# Side-chain swaps in an antibody Fv directed at a ParE-like toxin

The target is a type II bacterial toxin-antitoxin system ParE-like toxin domain-containing protein from Gammaproteobacteria.

Target sequence: MSDEQNEIDVYESRRFTSALKKLSDSQLKIVEDEIDVIIKTPEIGVAKKGDLSHIRVHKFDVTNSQALLGYCWNETSIEIYLLS

Starting Fv, numbered sequentially along each chain: VH: EVQLVESGGGLVQPGGSLRLSCAASGFTGGPPDVHWVRQAPGKGLEWLGEIETPLGLTDYADSVKGRFTISADTSKNTAYLQMNSLRAEDTAVYYCARSGYGRFGHPKVYWGQGTLVTVSS VL: DIQMTQSPSSLSASVGDRVTITCRASQDDIVYLAWYQQKPGKAPKLLIYSRPPLQSGVPSRFSGSGSGTDFTLTISSLQPEDFATYYCQQYDDTDATFGQGTKVEIK

Modelled complex:
Amino acid sequence: MSDEQNEIDVYESRRFTSALKKLSDSQLKIVEDEIDVIIKTPEIGVAKKGDLSHIRVHKFDVTNSQALLGYCWNETSIEIYLLS
Amino acid sequence: EVQLVESGGGLVQPGGSLRLSCAASGFTGGPPDVHWVRQAPGKGLEWLGEIETPLGLTDYADSVKGRFTISADTSKNTAYLQMNSLRAEDTAVYYCARSGYGRFGHPKVYWGQGTLVTVSS
Amino acid sequence: DIQMTQSPSSLSASVGDRVTITCRASQDDIVYLAWYQQKPGKAPKLLIYSRPPLQSGVPSRFSGSGSGTDFTLTISSLQPEDFATYYCQQYDDTDATFGQGTKVEIK
Repeated sequence: MSDEQNEIDVYESRRFTSALKKLSDSQLKIVEDEIDVIIKTPEIGVAKKGDLSHIRVHKFDVTNSQALLGYCWNETSIEIYLLS
Repeated sequence: EVQLVESGGGLVQPGGSLRLSCAASGFTGGPPDVHWVRQAPGKGLEWLGEIETPLGLTDYADSVKGRFTISADTSKNTAYLQMNSLRAEDTAVYYCARSGYGRFGHPKVYWGQGTLVTVSS
Repeated sequence: DIQMTQSPSSLSASVGDRVTITCRASQDDIVYLAWYQQKPGKAPKLLIYSRPPLQSGVPSRFSGSGSGTDFTLTISSLQPEDFATYYCQQYDDTDATFGQGTKVEIK
């Protein structure tokens, strides 16, 4: 991990960003914490199969439901997508 | 330096077809959404649609749904606008814009310089 | 599609004037709104999104406010370089529609 981790650009898709506006403050904190997990340890997600194998899936619980985040990354940026 | 370059514009007759390209360079990753926006001479901006790469999910404005198709080739870092059944009112400068949202919904948007499409007999 | 209606469609003002442009959405509960500036022959430039803070490199005289259906762009002291057309854009739902634009002319 770089000493400059807080300078990695995070890009959220419009669909992901729109979904966040529906969350309570506690739910949003859960999602923010899991994004931080991805930033620190981008290998944690499971690679998708087939044509999208460069996308990893991170699965976690948000109160009463399960979130599936797709992401890909490089040394300077992470892109985040809503899968479900 | 990041750059978006539209190409493929030109003169086409009514009823014709044309494919525009939006080639990205200088991005080291970055915004996952590609939008197409047009501006008729002397008129305002009109959003046409978007594609969320790499998932390929698309949305279209009602005005072009069924005639225009947005696609992308992530290996070439290029998005496309396929325009069919062109009409005189489709005459415009066509822009692509690449956008994504930083944490907490802050947009980051990059625009190309546009390509002119003229639909005329 | 969500309709965005800007007011006024054009205005003339002197350097130093306070200028206000409004944008109204046809649908309630809009959270994500952006303001763009466009000069002739140029691509649009993002000024403001949802609320402050301003996009990097944008003068502090530009501010945005509002929520729900009614949104306002304010230029607190108009400068000669602010001659341009301004657009609001909602990016809150499955579309990302623009208002029809407001042309600002300097007297």

All structures and binding outcomes here are computed predictions, not laboratory measurements.

## VH Glu52 to Asp and VH Phe104 to Arg

VH Glu52, in CDR-H2, hydrogen-bonds to target Ser13 and lies against Tyr81, while VH Phe104, in CDR-H3, rests on target Glu32. Swapping both leaves predicted binding about the same. The shorter aspartate only grazes its neighbors, but the arginine reaches target Val10 and Ile39 and forms a salt bridge with Asp36. Loss and gain may cancel, and the starting design remains the running best.

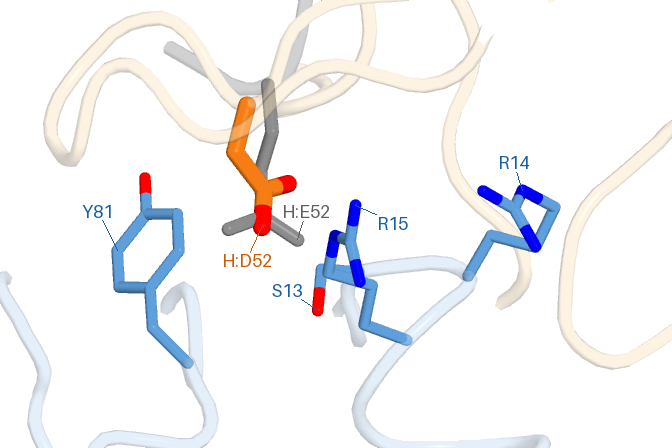
VH Glu52 to Asp near target Ser13, Arg14, Arg15 and Tyr81, with the old side chain gray, the new one orange and target residues blue. Each close-up shows one of several predicted models, with close polar atoms joined by dashes; only those that persist from model to model count as bonds in the text.

## VH Tyr101 to Arg and VL Tyr32 to Asn

VH Tyr101 pairs its backbone with that of target Glu12 and touches Arg14 and Thr17. VL Tyr32, in CDR-L1, contacts target Thr17 and hydrogen-bonds to its backbone. The variant is predicted to bind much as before and is set aside. The arginine preserves the backbone pairing, while the asparagine scarcely reaches the target, suggesting that neither ring is essential here.

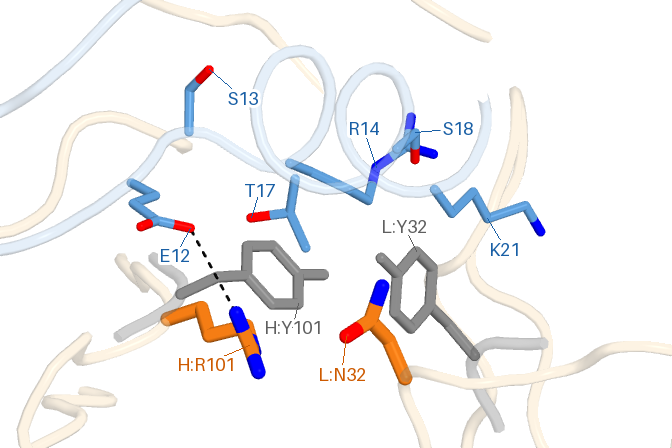
VH Tyr101 to Arg and VL Tyr32 to Asn beside target Glu12, Arg14, Thr17 and Lys21.

## VH Phe104 to Leu, VL Tyr32 to Asp and VL Tyr91 to Met

VH Phe104 and VL Tyr32 contact target Glu32 and Thr17, respectively, and VL Tyr91, in CDR-L3, brushes target Arg14 and Ser18. No clear change in binding is predicted, so the swaps are dropped. The leucine makes no lasting contact, and the methionine meets target Arg14. The aspartate forms a salt bridge with target Lys21, but VL Asp92 loses its own, so one ion pair seems merely to replace another.

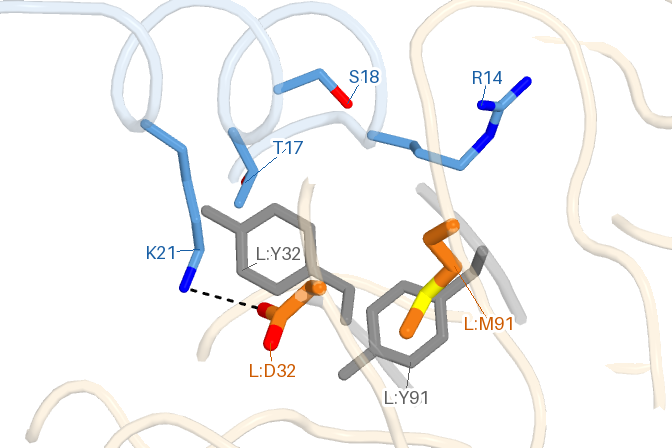
VL Tyr32 to Asp and VL Tyr91 to Met near target Arg14, Thr17, Ser18 and Lys21.

## VH Thr53 to Phe and VH Thr58 to Gln

In CDR-H2, VH Thr53 has no consistent target contact and VH Thr58 just reaches target Arg15. Predicted binding holds level, and neither swap is kept. The phenylalanine skims target Tyr81 and the glutamine remains marginal, so both positions probably lie too far out for added bulk to help.

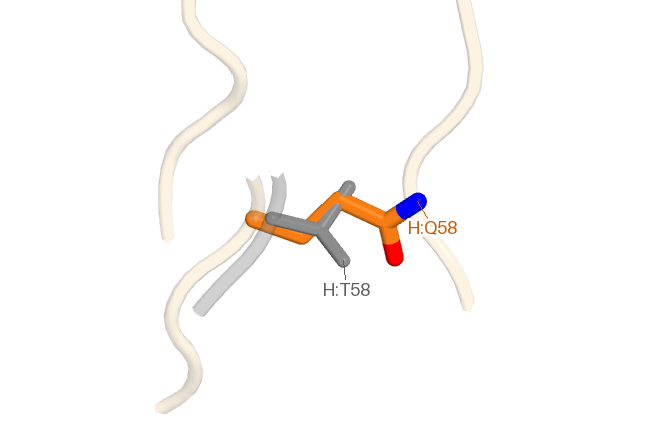
VH Thr58 to Gln, with no target residue near enough to be drawn.

## VH Thr28 to Ala, VL Tyr32 to Ser and VL Tyr91 to Phe

VH Thr28, in CDR-H1, hydrogen-bonds to target Asn74 and Thr76. VL Tyr32 engages target Thr17, and VL Tyr91 lightly touches target Arg14 and Ser18. The three swaps are predicted to make little difference and are discarded. Alanine retains only the backbone bond to target Asn74, serine loses contact, and phenylalanine settles against target Arg14. The lost hydrogen bonds may be worth little, as is common for exposed ones that water can replace.

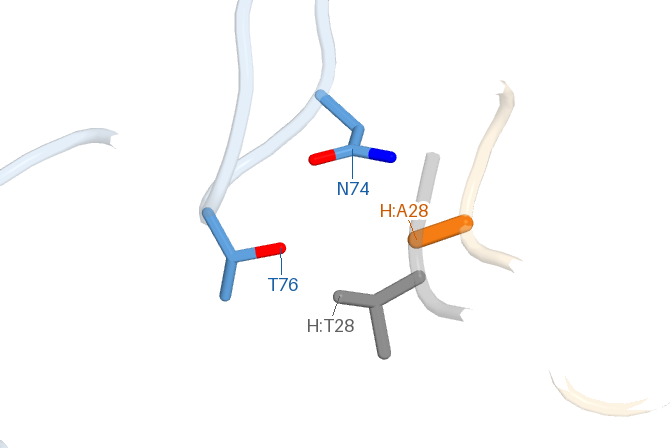
VH Thr28 to Ala beside target Asn74 and Thr76.

## VH Thr53 to Leu and VL Tyr32 to Asp

VH Thr53 stands clear of the target, while VL Tyr32 leans on target Thr17. Binding is again predicted to be largely unchanged, and the start remains the running best. The leucine hardly reaches target Tyr81. Once more the aspartate takes over target Lys21 from VL Asp92, apparently with no net gain.

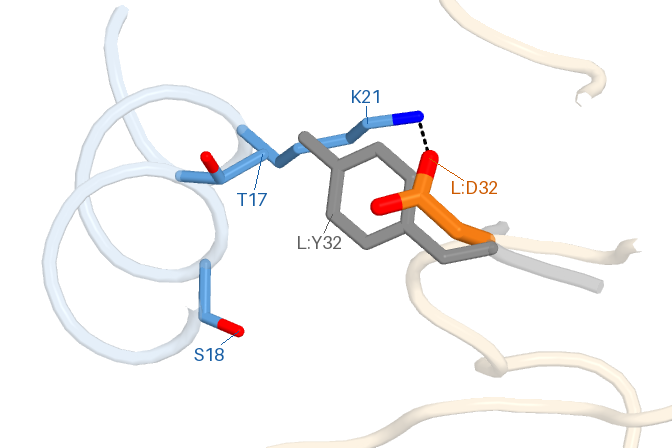
VL Tyr32 to Asp near target Thr17, Ser18 and Lys21.

## VH Gly102 to Arg and VL Ala96 to Leu

VH Gly102, in CDR-H3, passes close to target Val10 and Glu12, and VL Ala96, in CDR-L3, has no regular partner. The pair is predicted to improve binding and becomes the running best. The arginine lies along target Tyr11 and forms a salt bridge with Asp9, while the leucine meets target Arg14. VH Arg103 also gains a backbone bond to target Val10. Both swaps plausibly fill unused space, though their shares cannot be separated.

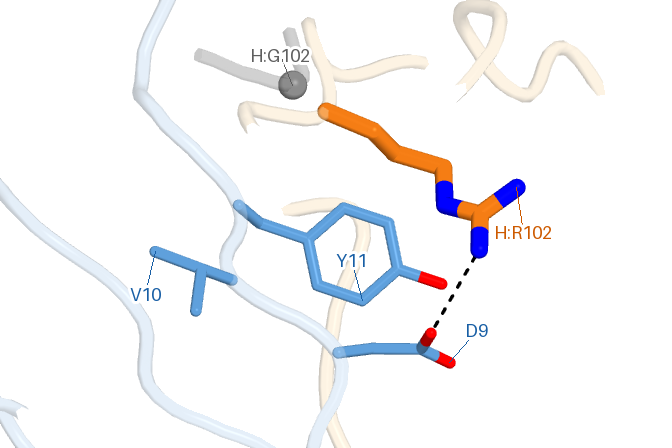
VH Gly102 to Arg beside target Asp9, Val10 and Tyr11.

## VH Pro32 to Asn and VH Gly100 to Leu

VH Pro32, in CDR-H1, sits against target Tyr11, Ser13 and Tyr81, and VH Gly100 borders target Tyr11 and Glu12. This variant roughly matches the running best in predicted binding and is not adopted. The asparagine disengages, but the leucine touches target Tyr11 and VH Pro31 picks up target Ser13 and Tyr81, which may compensate.

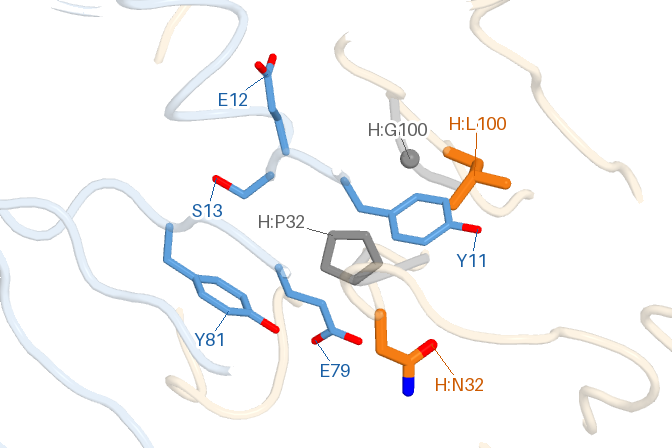
VH Pro32 to Asn and VH Gly100 to Leu near target Tyr11, Ser13 and Tyr81.

## VH Pro31 to Lys and VH Asp59 to Glu

VH Pro31 rests on target Tyr11, and VH Asp59 forms salt bridges with both target Arg14 and Arg15. Together the swaps are predicted to impair binding, so they are rejected. The lysine adds a hydrogen bond to target Tyr11, but VH Pro32 loses that ring, and the glutamate bridges only to target Arg15. Either a less rigid CDR-H1 or a misplaced carboxylate could be responsible.

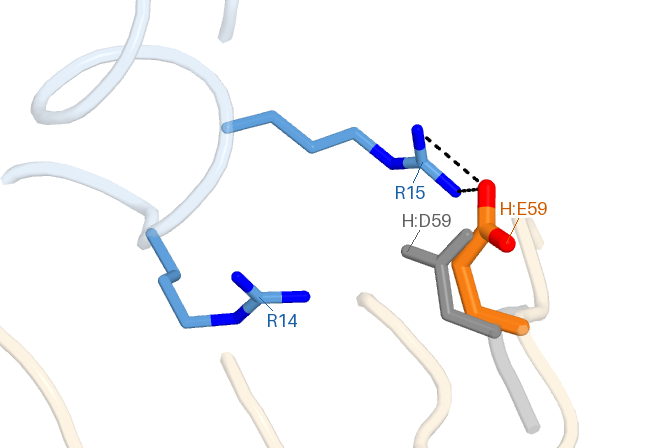
VH Asp59 to Glu beside target Arg14 and Arg15.

## VH Pro32 to Leu, VH Asp33 to Glu and VL Tyr91 to Leu

VH Pro32 contacts target Tyr11, Ser13 and Tyr81. VH Asp33 touches target Ser13 and Arg14 and bonds to the latter's backbone, while VL Tyr91 grazes target Arg14 and Ser18. Predicted binding improves, and all three swaps enter the running best. VH Leu32 spans target Ser13, Glu79 and Tyr81, VH Glu33 keeps the backbone bond, and VL Leu91 lies against target Arg14. Flexible aliphatic side chains may fit these surfaces better, but no swap is tested alone.

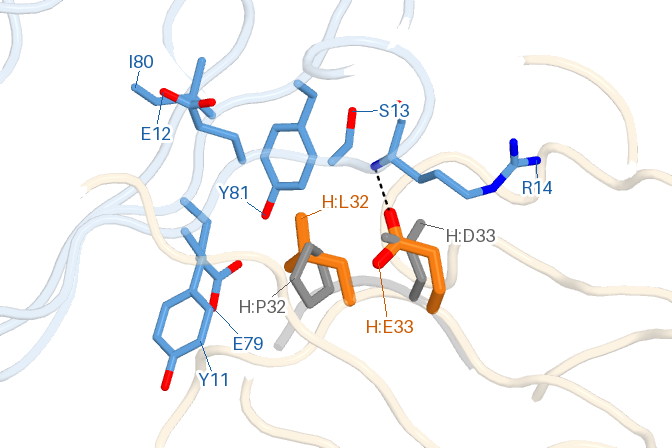
VH Pro32 to Leu and VH Asp33 to Glu near target Ser13, Arg14, Glu79 and Tyr81.

## VH Tyr101 to Arg and VH Arg102 to Gly

VH Tyr101 pairs with the backbone of target Glu12 and touches Arg14, and VH Arg102 holds target Asp9 and Tyr11. The variant is predicted to impair binding severely and is abandoned. The backbone pairing survives, but glycine gives up the salt bridge and most of the contact with target Tyr11. Since arginine at VH 101 was tolerated earlier, losing VH Arg102 is the likelier cause.

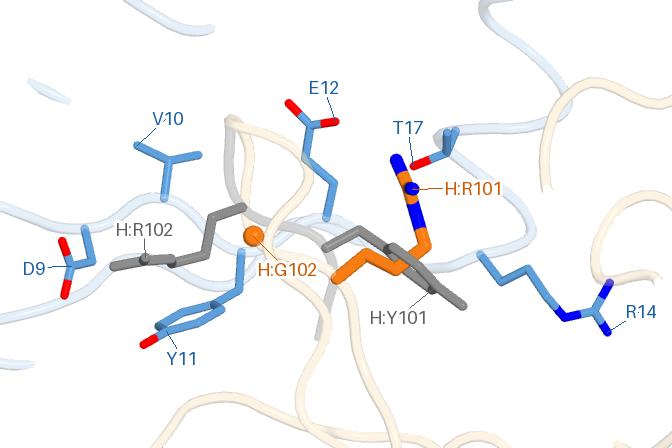
VH Tyr101 to Arg and VH Arg102 to Gly near target Asp9, Tyr11, Glu12 and Arg14.

## VH Arg102 to His and VL Leu96 to Asn

VH Arg102 is paired with target Asp9 and lies on Tyr11, whereas VL Leu96 now only skims target Arg14. Weaker binding is predicted, and the running best stands. Histidine still touches both partners of the arginine, but offers a hydrogen bond in place of the salt bridge. A mostly neutral ring may be a poor substitute for a positive charge, although the asparagine, equally marginal at target Arg14, could contribute.

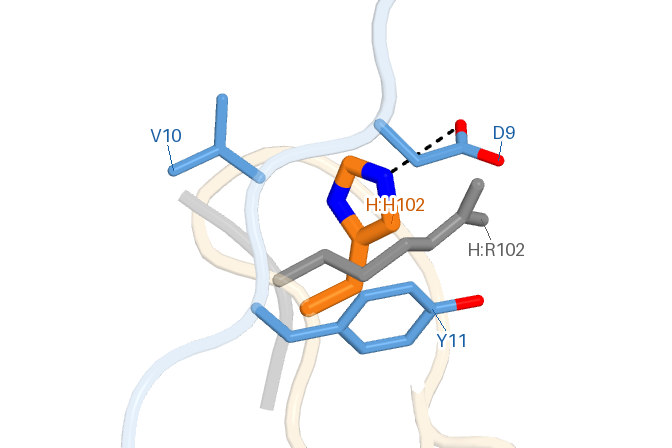
VH Arg102 to His beside target Asp9, Val10 and Tyr11.

## VH Leu57 to Tyr and VL Tyr32 to Asp

VH Leu57, in CDR-H2, lies against target Arg15, and VL Tyr32 now contacts target Thr17 and Lys21. These swaps are predicted to improve binding, giving a new running best. The tyrosine stays on target Arg15, where an aromatic face could suit the flat, charged guanidinium group. VL Asp32 and VL Asp92 now both bridge to target Lys21, unlike in the earlier aspartate variants, where one displaced the other. Either feature may account for the gain.

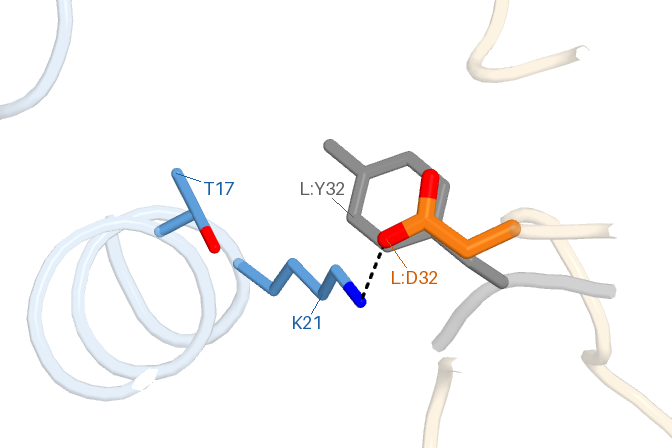
VL Tyr32 to Asp beside target Thr17 and Lys21.

## VH Tyr101 to Gly and VH Arg102 to Gln

VH Tyr101 meets target Arg14 and the backbone of Glu12, and VH Arg102 engages target Asp9 and Tyr11. Predicted binding falls sharply, so neither swap is retained. Glycine keeps the backbone bond but loses target Arg14, and glutamine keeps target Tyr11 but loses Asp9. The missing charge again seems costly, and glycine may also loosen the loop.

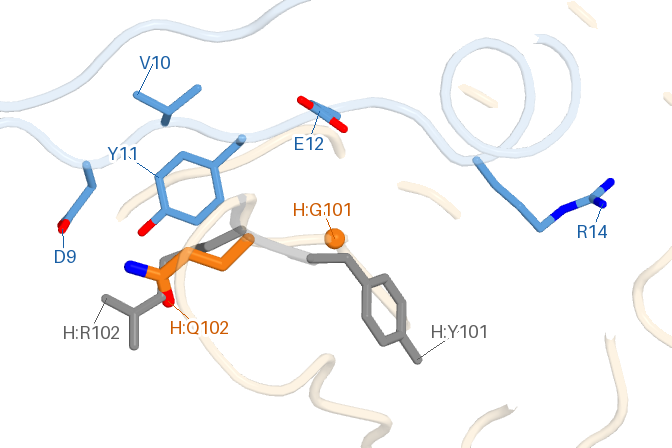
VH Tyr101 to Gly and VH Arg102 to Gln near target Asp9, Tyr11, Glu12 and Arg14.

## VH Tyr101 to Arg and VL Val31 to Asp

VH Tyr101 contacts target Glu12 and Arg14, while VL Val31 sits at the edge of target Lys21. The predicted effect is negligible, and the running best is unchanged. The aspartate adds a salt bridge to target Lys21, but the arginine, still paired with the backbone of target Glu12, brings a positive charge near that same lysine. Attraction and repulsion may offset each other.

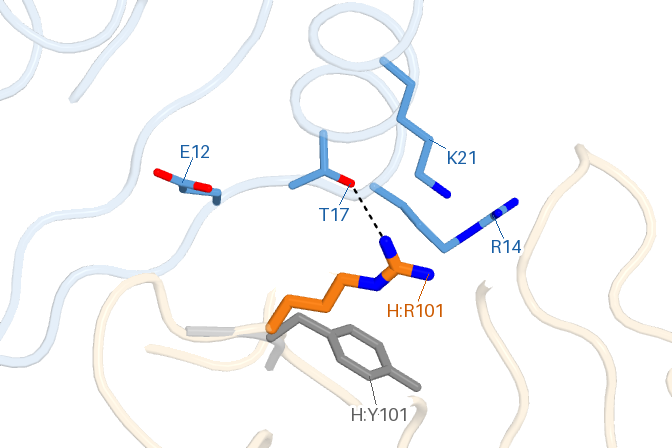
VH Tyr101 to Arg near target Glu12, Arg14, Thr17 and Lys21.

## VH Tyr57 to Ser and VH Gly100 to Phe

VH Tyr57 covers target Arg15, and VH Gly100 lies just within reach of target Tyr11. This combination is predicted to impair binding and is not carried forward. The serine nearly loses target Arg15, and the phenylalanine gains no real contact. The Fv shifts, and VH Leu32 leaves target Glu12 and Ser13. Lost packing, poorly accommodated bulk or both could explain the result.

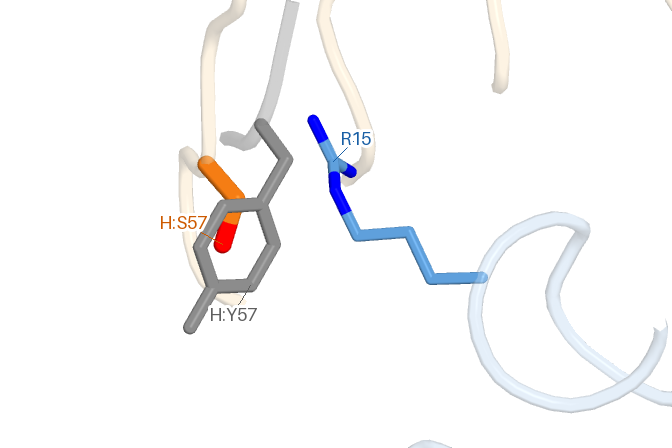
VH Tyr57 to Ser beside target Arg15.

## VH Leu32 to Phe, VL Leu91 to Lys and VL Leu96 to Lys

VH Leu32 touches target Tyr11, Glu12, Ser13, Glu79 and Tyr81. VL Leu91 bonds to target Arg14 through its backbone, and VL Leu96 rests against that arginine. The variant is predicted to impair binding greatly and is rejected. The Fv moves, the phenylalanine finds no stable contact, and VL Lys96 sits near the like charge of target Arg14. VL Lys91 scarcely reaches that residue, and VH Glu33 and VH Glu50 lose their bonds to it. Charge repulsion is a plausible cause, perhaps compounded by an oversized ring.

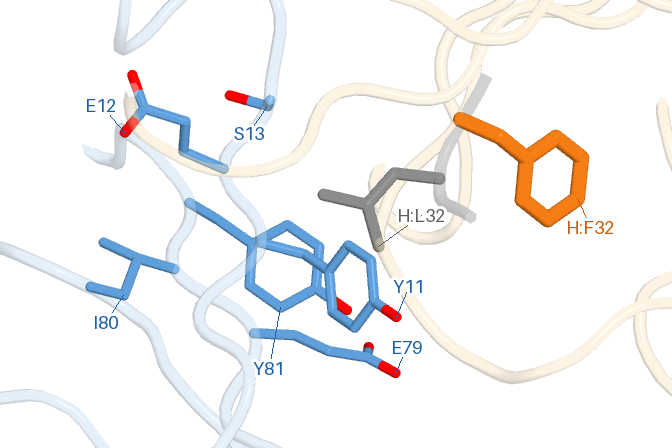
VH Leu32 to Phe near target Tyr11, Glu12, Ser13, Glu79 and Tyr81.

## The final design and what the target favors

The best design overall carries VH Leu32, Glu33, Tyr57 and Arg102 with VL Asp32, Leu91 and Leu96. It is predicted to bind far better than the start, with moderate confidence in the modelled interface.

Final Fv: VH: EVQLVESGGGLVQPGGSLRLSCAASGFTGGPLEVHWVRQAPGKGLEWLGEIETPLGYTDYADSVKGRFTISADTSKNTAYLQMNSLRAEDTAVYYCARSGYRRFGHPKVYWGQGTLVTVSS VL: DIQMTQSPSSLSASVGDRVTITCRASQDDIVDLAWYQQKPGKAPKLLIYSRPPLQSGVPSRFSGSGSGTDFTLTISSLQPEDFATYYCQQLDDTDLTFGQGTKVEIK

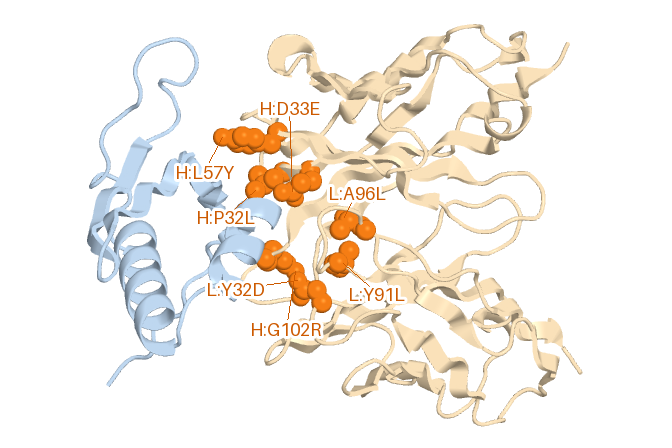
The final complex, with the target pale blue, the binder pale orange and side chains that differ from the start as orange spheres.

The predictions favor a binder that follows the target strand from Asp9 to Ser13. VH Tyr101 and Arg103 pair with its backbone, and VH 102 does best as an arginine reaching target Asp9 across Tyr11. Every variant that removes this arginine fares worse, though each includes a second swap. The neighboring sheet surface around target Tyr81 suits medium-sized nonpolar side chains, such as VH Leu32 and Leu55.

On the basic helix, the predictions favor acids and uncharged packing: VH Glu33, VH Glu50 and VL Leu96 around target Arg14, VH Tyr57 on target Arg15, and VL Asp32 and Asp92 at target Lys21. They argue against lysines near target Arg14 and, more tentatively, against a large ring at VH 32, a small residue at VH 57, or altering VH Pro31 and Asp59 together. Extra bulk at the periphery, or a salt bridge that only displaces another, brings no predicted benefit.